# Tuning a minibinder against a Chloroflexota DUF2218 protein

The target is a DUF2218 domain-containing protein from Chloroflexota.

Target sequence: MYSAVSRVKTEKASRYLKALCNHFDRKVQATYDDNHGDVQFGFGTCQMDAAGDVLTLNIQADDAEQLERVKQVVGGHLVRFAPNESLEVDWVEQA

Starting binder: LKIKKDKKHKISRAADFEVNGKKYEIDGYMWPDEKGTKADLELHLWLDLGIIETGIKSEKYIVKNEKEAEKILLKFAKIAIKELKKQ

In silico complex, binder last:
């Protein structure tokens, strides 16, 4: 199992969590509330946590290629939902 | 062109359309203020490739209610369709 974490600093952490999960739920299985989200992409998974001004993104996949795909889908969508914030989504892989 | 309401999330709207054989999606999200007297309306235009989508355009407005938001979403969509047809 491959996994990574990103801690994205934003005052709108809960707003972006809900927008991301709501958007993904139209295409795959997602559940969420104001502070927690879970998205099942099939090729990987993402858990989101909004606490204060930090949006934490935890992703998992079965191999490195699929992990990179999850990074691109999740990070790419988040940046697009926040075009005026210049958010940086930096991933730290877990051993 | 029809505006779809998300049954699970009453502050979200979507519109789907096709231009020149390509599928596009507009997401609209309303974020009310604490008093409920106004809301941020955030609109995003995507090229729809399935789970992977390419963001094309985003705009933000302040609106009084859902009715105003839907009018703005329709205008945004009409402009987008016209511009995309020129490509």
């Amino acid at each position: 199992m491959y996994s990574a974490v990103s801690r994205v600093k934003t005052e709108k952490a809960s707003r972006y969590l809900k927008a991301l999960c709501n958007h993904f739920d139209r295409k795959v299985q997602a559940t969420y509330d104001d502070n927690h989200g879970d998205v099942q992409f099939g090729f990987g998974t993402c858990q989101m946590d909004a606490a204060g001004d930090v949006l934490t993104l935890n992703i998992q996949a079965d191999d490195a290629e699929q992990l990179e795909r999850v990074k691109q889908v999740v990070g790419g969508h988040l940046v697009r939902f926040a075009p005026n914030e210049s958010l940086e989504v930096d991933w730290v892989e877990q051993a | 062109l029809k505006i779809k309401k998300d049954k699970k999330h009453k502050i979200s709207r979507a519109a789907d359309f096709e231009v020149n054989g390509k599928k596009y999606e507009i997401d609209g999200y309303m974020w009310p203020d604490e008093k409920g007297t106004k809301a941020d309306l955030e609109l995003h235009l995507w090229l729809d490739l399935g789970i992977i989508e390419t963001g094309i355009k985003s705009e933000k407005y302040i609106v009084k209610n859902e009715k105003e938001a839907e009018k703005i979403l329709l205008k945004f969509a009409k402009i987008a369709i016209k511009e995309l047809k020129k490509q």

Nothing here is measured in a lab: the structures are predicted, and each effect is judged by a computed score.

## Around the target's H23 and V73

Step 1 makes E53Y in the binder's fourth strand, where the glutamate hydrogen-bonds to target H23 and forms a salt bridge with target K27. Predicted binding is essentially unchanged, so the starting design remains the template, the best design so far on which each step builds. The tyrosine rests against the same two residues, and this packing may offset the polar contacts lost here and nearby.

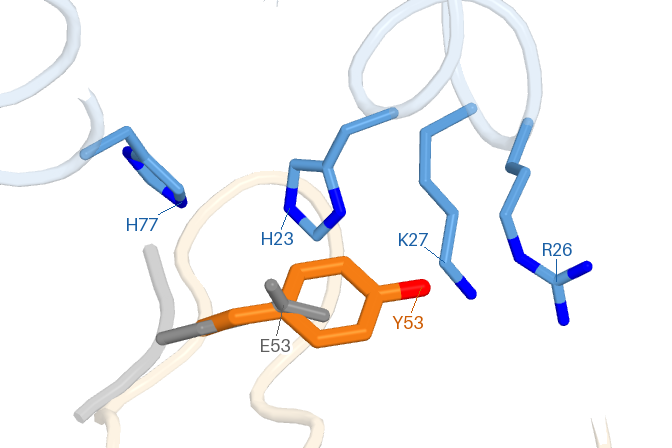
E53Y beside target H23, R26, K27 and H77, with the old side chain gray, the new one orange and target residues blue. The close-ups each come from a single predicted structure, whose polar contacts are dashed; only those that persist from model to model count as bonds in the text.

Step 2 pairs D6Q with E25Q. Binder D6 hydrogen-bonds from a loop to target N22, while E25, in the second strand, forms salt bridges with target R26 and K27. The pair is predicted to be harmless but is not adopted. The glutamines hydrogen-bond to N22 and R26 respectively, suggesting that neutral polar groups can serve here.

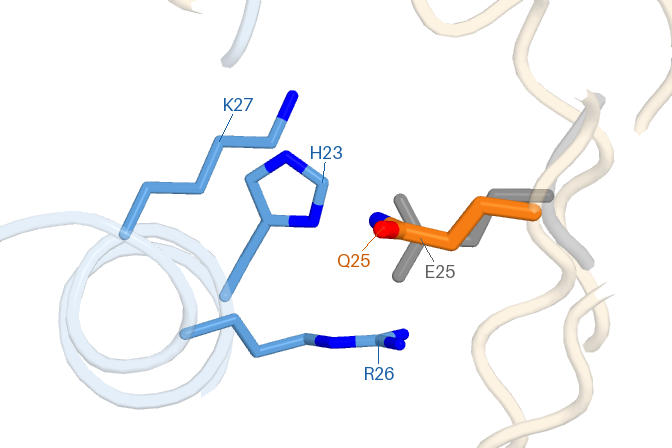
E25Q with target H23, R26 and K27.

Step 3 is I52Q, at a loop residue that only grazes target V73. It scores above the template and replaces it. The glutamine has just marginal contact with target R69 and V73, but its binder neighbor I51 now packs against target F24 and K27 and leaves V28. The benefit may come from the loop settling differently.

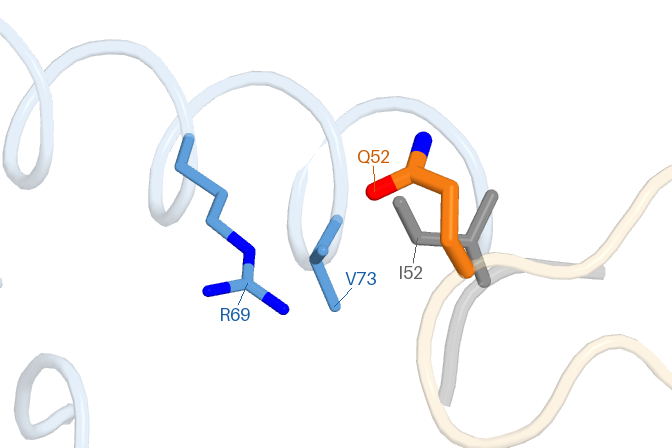
I52Q near target R69 and V73.

## The sheet against the target's helices

Step 4 tries W31E in the second strand, where the tryptophan lies across target R15, K18 and A19. Predicted binding is reduced. The glutamate forms a salt bridge with R15, but the packing disappears, and binder D6 and Y29 lose contacts with target N22. A complementary charge apparently cannot replace a broad ring covering the hydrocarbon stems of arginine and lysine.

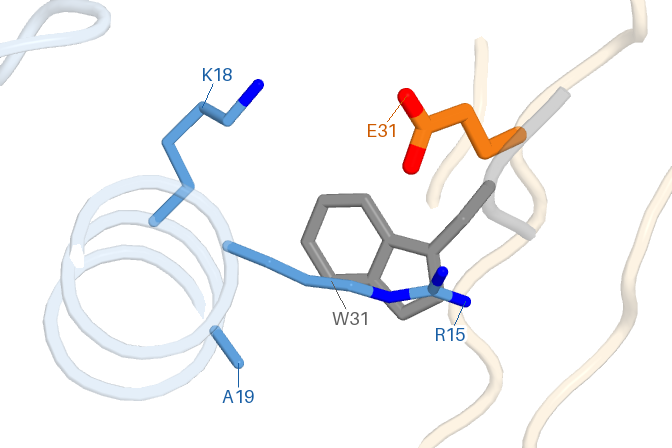
W31E facing target R15, K18 and A19.

Step 5 combines D6Q with I11A. Binder D6 hydrogen-bonds to target N22, and loop residue I11 lightly brushes target K18, N22 and Y32. The variant scores level with the template, which stays. Q6 preserves the hydrogen bond while A11 makes no lasting contact, so the isoleucine seems to contribute little in this template.

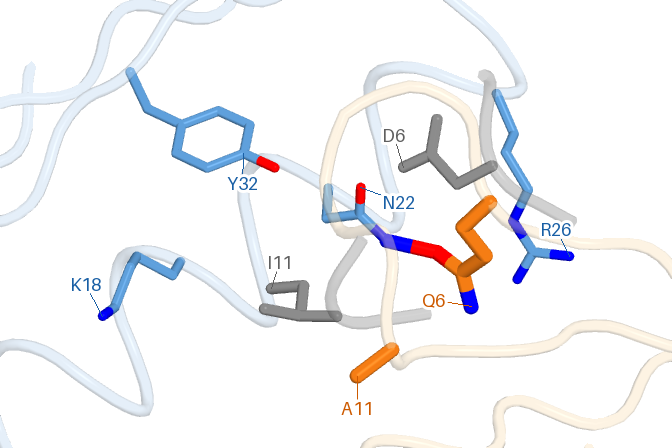
D6Q and I11A with target K18, N22, R26 and Y32.

Step 6 makes W46Q in the third strand, where the tryptophan sits among target H23, H77, R80 and F81. The substitution is predicted to weaken binding severely. The binder can no longer be placed reliably, so there are no new contacts to interpret. The large ring probably anchors the complex by spanning residues from two target helices.

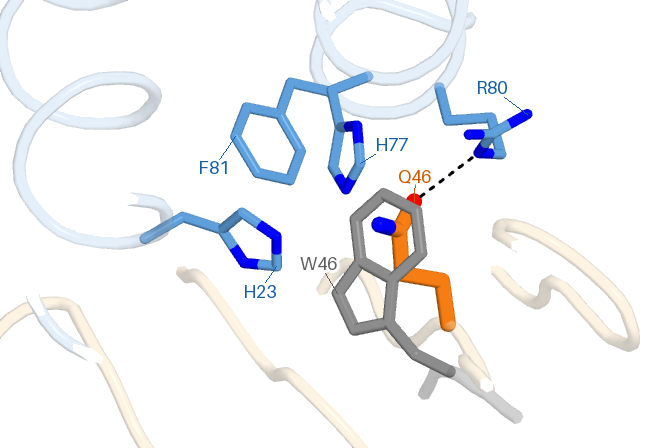
W46Q with target H23, H77, R80 and F81.

Step 7 brings D27E and S58E together. In the second strand, D27 hydrogen-bonds to target H23 and pairs with target R26; in the fourth, S58 scarcely reaches target R80 and P83. Predicted binding is improved, and both substitutions enter the template. E27 keeps the aspartate's interactions and adds packing on H23, while E58 gains a salt bridge to R80. Longer acidic side chains plausibly suit this basic surface, though neither substitution can be credited alone.

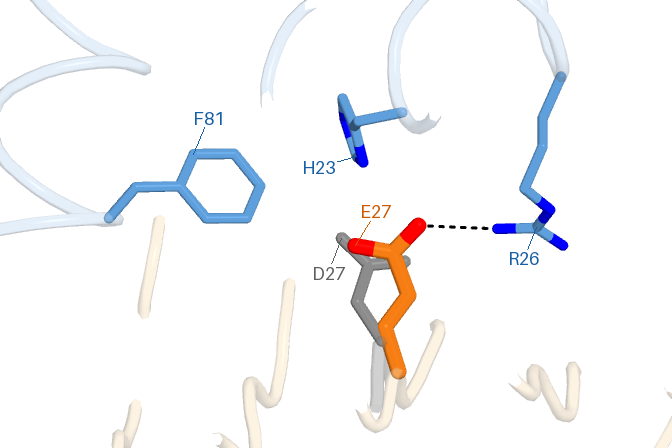
D27E beside target H23, R26 and F81.

Step 8 tests W31M with E42A. Binder W31 covers target R15, K18 and A19, and third-strand E42 forms a salt bridge with that same arginine. The result scores far below the template. Methionine retains only the R15 contact, and alanine has no stable partner. Losing both packing and charge pairing around R15 is the likely cost.

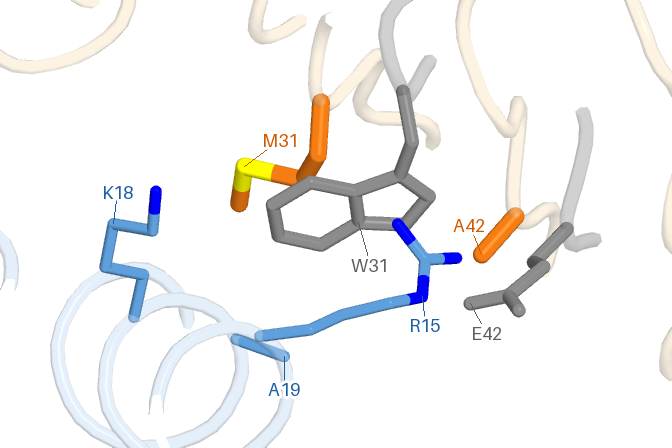
W31M and E42A with target R15, K18 and A19.

## The loops and their neighboring strands

Step 9 makes K8H and E25L. Binder loop residue K8 packs against target D25 and pairs with its charge, while binder E25 bridges to target R26 and K27. Predicted binding hardly moves, and the template is retained. H8 hydrogen-bonds to D25, whereas L25 only skims target H23 and R26. As in step 2, the E25 salt bridges look dispensable.

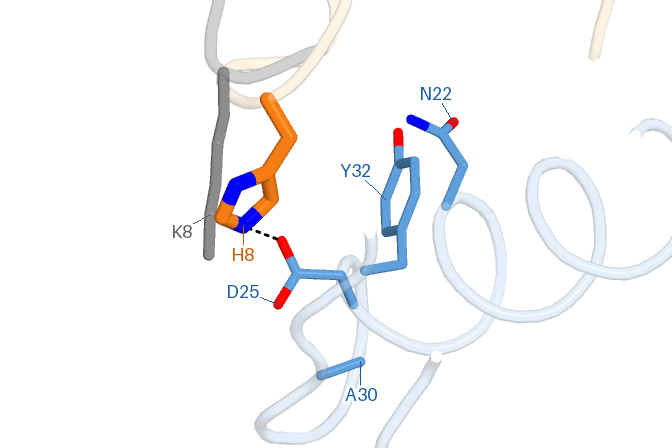
K8H near target N22, D25, A30 and Y32.

Step 10 introduces I11V and D16T. In the current template, I11 packs against target K18 and N22, while first-strand D16 has no consistent target contact. The pair is inferior by the score. Neither new residue engages the target steadily. Shortening I11 may matter more now that it is better seated than in step 5, but an effect of D16T on the binder's own fold is also possible.

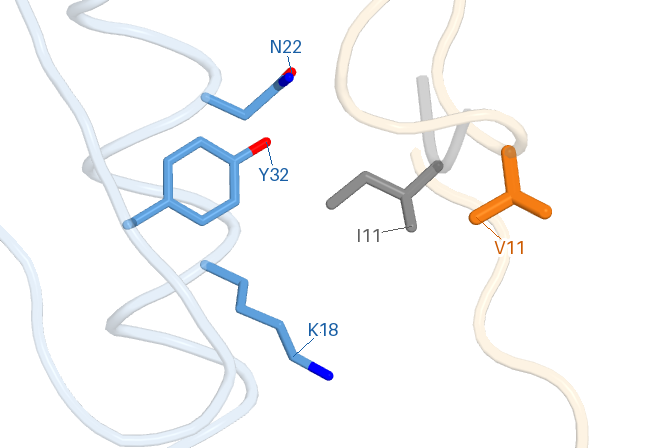
I11V beside target K18, N22 and Y32.

Step 11 combines W46Y and I51F. Binder W46 contacts target H23, H77, R80 and F81, and loop residue I51 nestles against target F24, K27, F41, F43 and V73. The combination is predicted to be very harmful. F51 stays on much the same largely hydrophobic patch, but Y46 barely reaches R80 and F81. Together with step 6, this points toward the missing tryptophan, although the phenylalanine may share the blame.

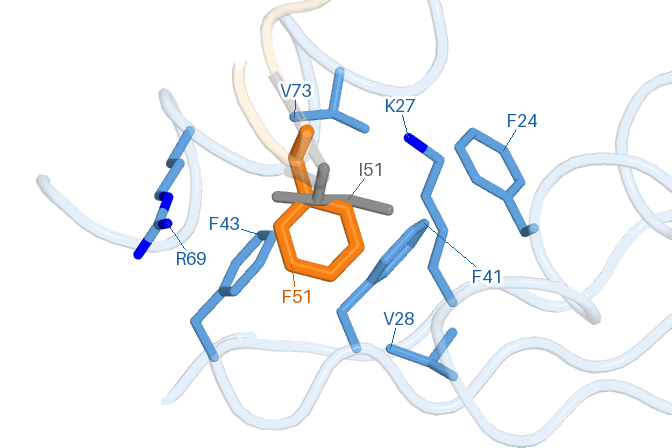
I51F among target F24, K27, V28, F41, F43, R69 and V73.

Step 12 is K8N with E25Q, replacing the binder's salt-bridge partners for target D25 and for target R26 and K27, respectively. It scores below the template. N8 has no lasting target contact, and Q25 only brushes target H23, R26 and K27. Since earlier pairs tolerate losing E25, and H8 still reaches D25, the lost link to D25 is the likelier cause.

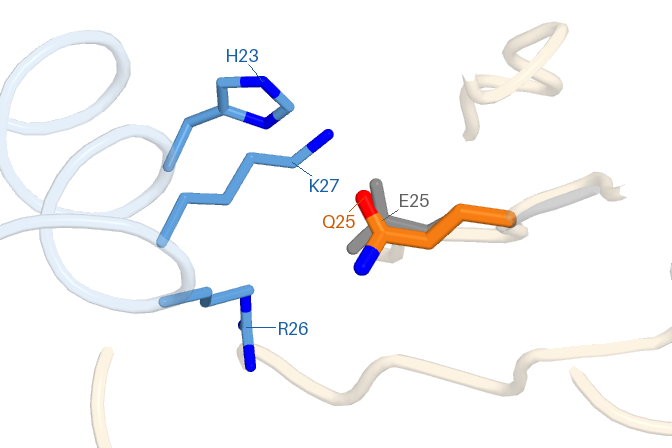
E25Q alongside target H23, R26 and K27.

Step 13 makes A14S and Q52I, the latter restoring the starting residue. First-strand A14 rests on target R26, and Q52 by now packs against target V73. This design is superior by the score and becomes the template. S14 touches R26 only lightly, as I52 does target R69 and V73, while binder I51 trades target F24 for V28. These contacts do not explain the gain. Given step 3, isoleucine cannot be assumed to be generally preferable at position 52.

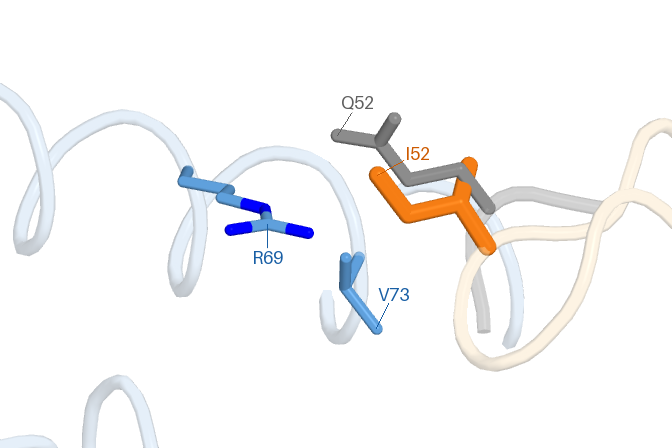
Q52I near target R69 and V73.

## Along the target helix from R15 to K27

Step 14 pairs S12Q with G50S. First-strand S12 hydrogen-bonds to target N22 and R26, and loop residue G50 just reaches target K27. Predicted binding is sharply reduced. Q12 lies against N22 without either hydrogen bond, S50 makes only glancing contacts, and binder E25 and D48 lose their salt bridges to K27. Glutamine may be too long for the serine's site, and replacing a flexible glycine may disturb the loop.

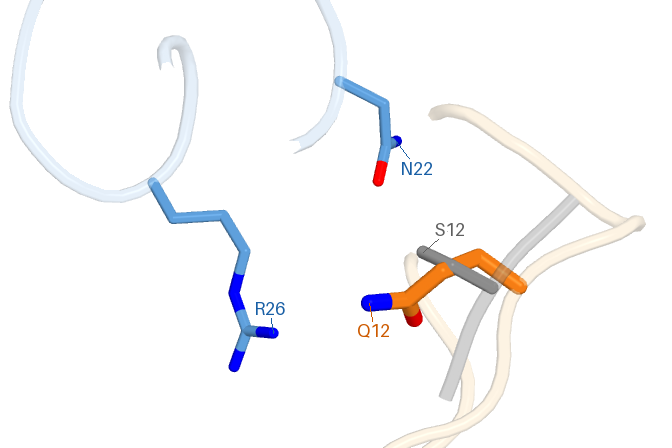
S12Q with target N22 and R26.

Step 15 tries I11E and D40N. Binder I11 leans on target K18 and N22, and third-strand D40 forms a salt bridge with target R15. The variant is far inferior by the score, and the prediction yields no trustworthy binding arrangement. Charging a packing residue and neutralizing a partner of R15 could each be responsible, and this step cannot separate them.

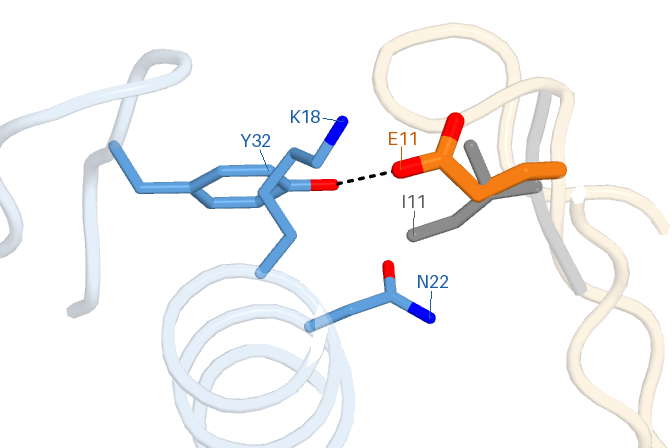
I11E with target K18, N22 and Y32.

Step 16 makes E42N alone, at the binder's other salt bridge to target R15. It is predicted to weaken binding greatly. The asparagine hardly touches R15, and binder H9 and I11 also lose their packing on the target. The charge and reach of glutamate probably help hold this end of the interface in place, which also fits the result with E42A in step 8.

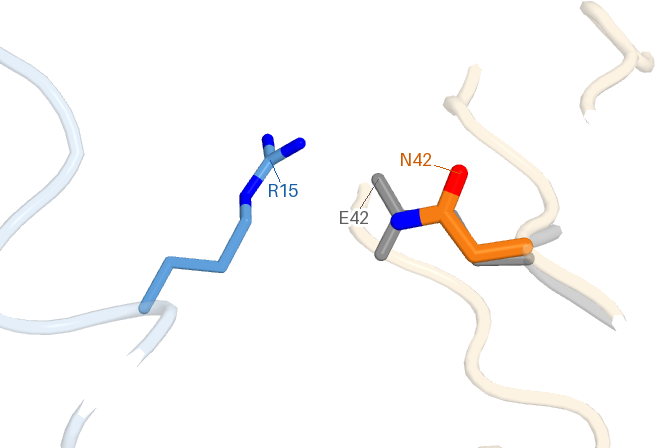
E42N next to target R15.

Step 17 is S12A, which removes the hydroxyl that hydrogen-bonds to target N22 and R26. The design scores far below the template. Alanine keeps only a faint contact with N22, and binder I11 stops packing against target K18 and N22. Because alanine adds no bulk, the hydrogen bonds themselves seem to matter, and their loss may have contributed in step 14 too.

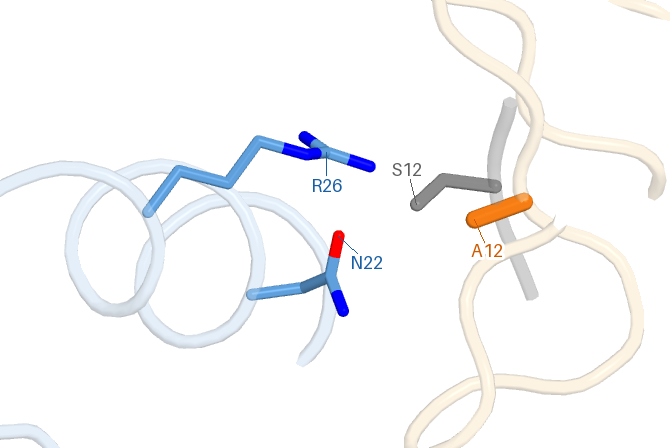
S12A beside target N22 and R26.

Step 18 makes Y29N and M30F in the second strand. Y29 packs against target A19, N22 and F81 and hydrogen-bonds to target R26 and the H23 backbone; binder M30 has no regular target contact. The pair is predicted to be harmful, so the template stands. N29 only skims A19, N22 and F81, and F30 stays out of the interface. The likely loss is tyrosine's combination of ring and hydroxyl, though M30F could act through the fold.

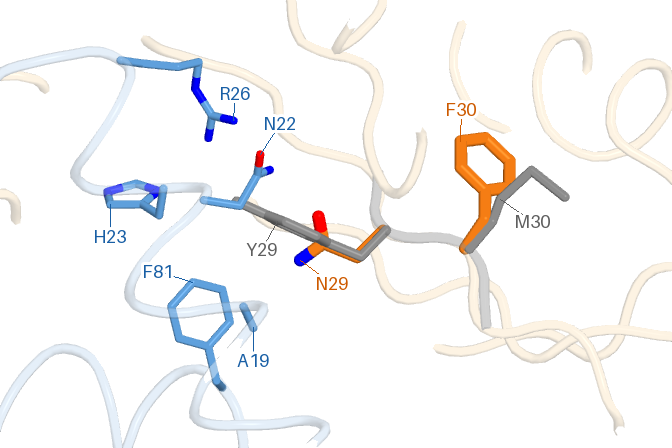
Y29N and M30F with target A19, N22, H23, R26 and F81.

## The interface as a whole

The best design is the template from step 13, which scores far above the start. It carries A14S, D27E and S58E, with position 52 back to isoleucine.

Final binder: LKIKKDKKHKISRSADFEVNGKKYEIEGYMWPDEKGTKADLELHLWLDLGIIETGIKEEKYIVKNEKEAEKILLKFAKIAIKELKKQ

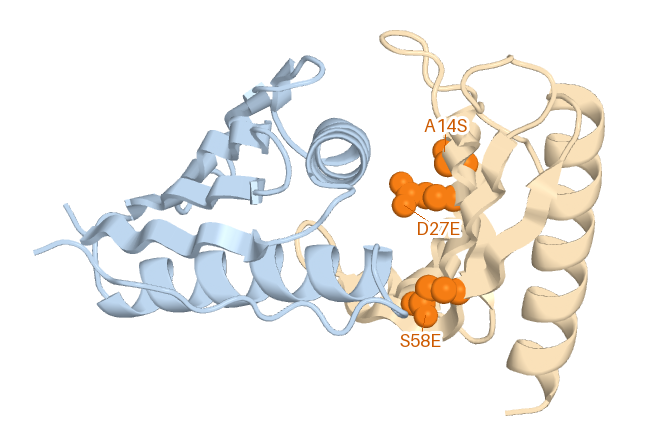
The final complex, with the target pale blue, the binder pale orange and the side chains that differ from the start as orange spheres.

The predictions favor a binder sheet that lays large aromatic side chains on the target's helices. The clearest cases are W46, among target H23, H77, R80 and F81, and W31, over target R15, K18 and A19. Binder Y29 appears to belong with them, although it is only changed as part of a pair. Binder I51 adds hydrophobic contact with target V28, F41 and F43.

Around those rings, the predictions favor acidic residues that reach the target's arginines: E42, and possibly D40, at R15, and the combination of E27 at R26 and E58 at R80. They also favor a small hydroxyl side chain at binder position 12 and, less certainly, isoleucine at 11 and a partner for target D25 at 8.

Not every salt bridge counts equally, since binder positions 25 and 53 can lose their charge with little predicted effect. The changes to avoid are shrinking the aromatic anchors, trading their packing for a charge, replacing binder E42 with a short neutral residue, and removing the hydrogen bonds of binder S12.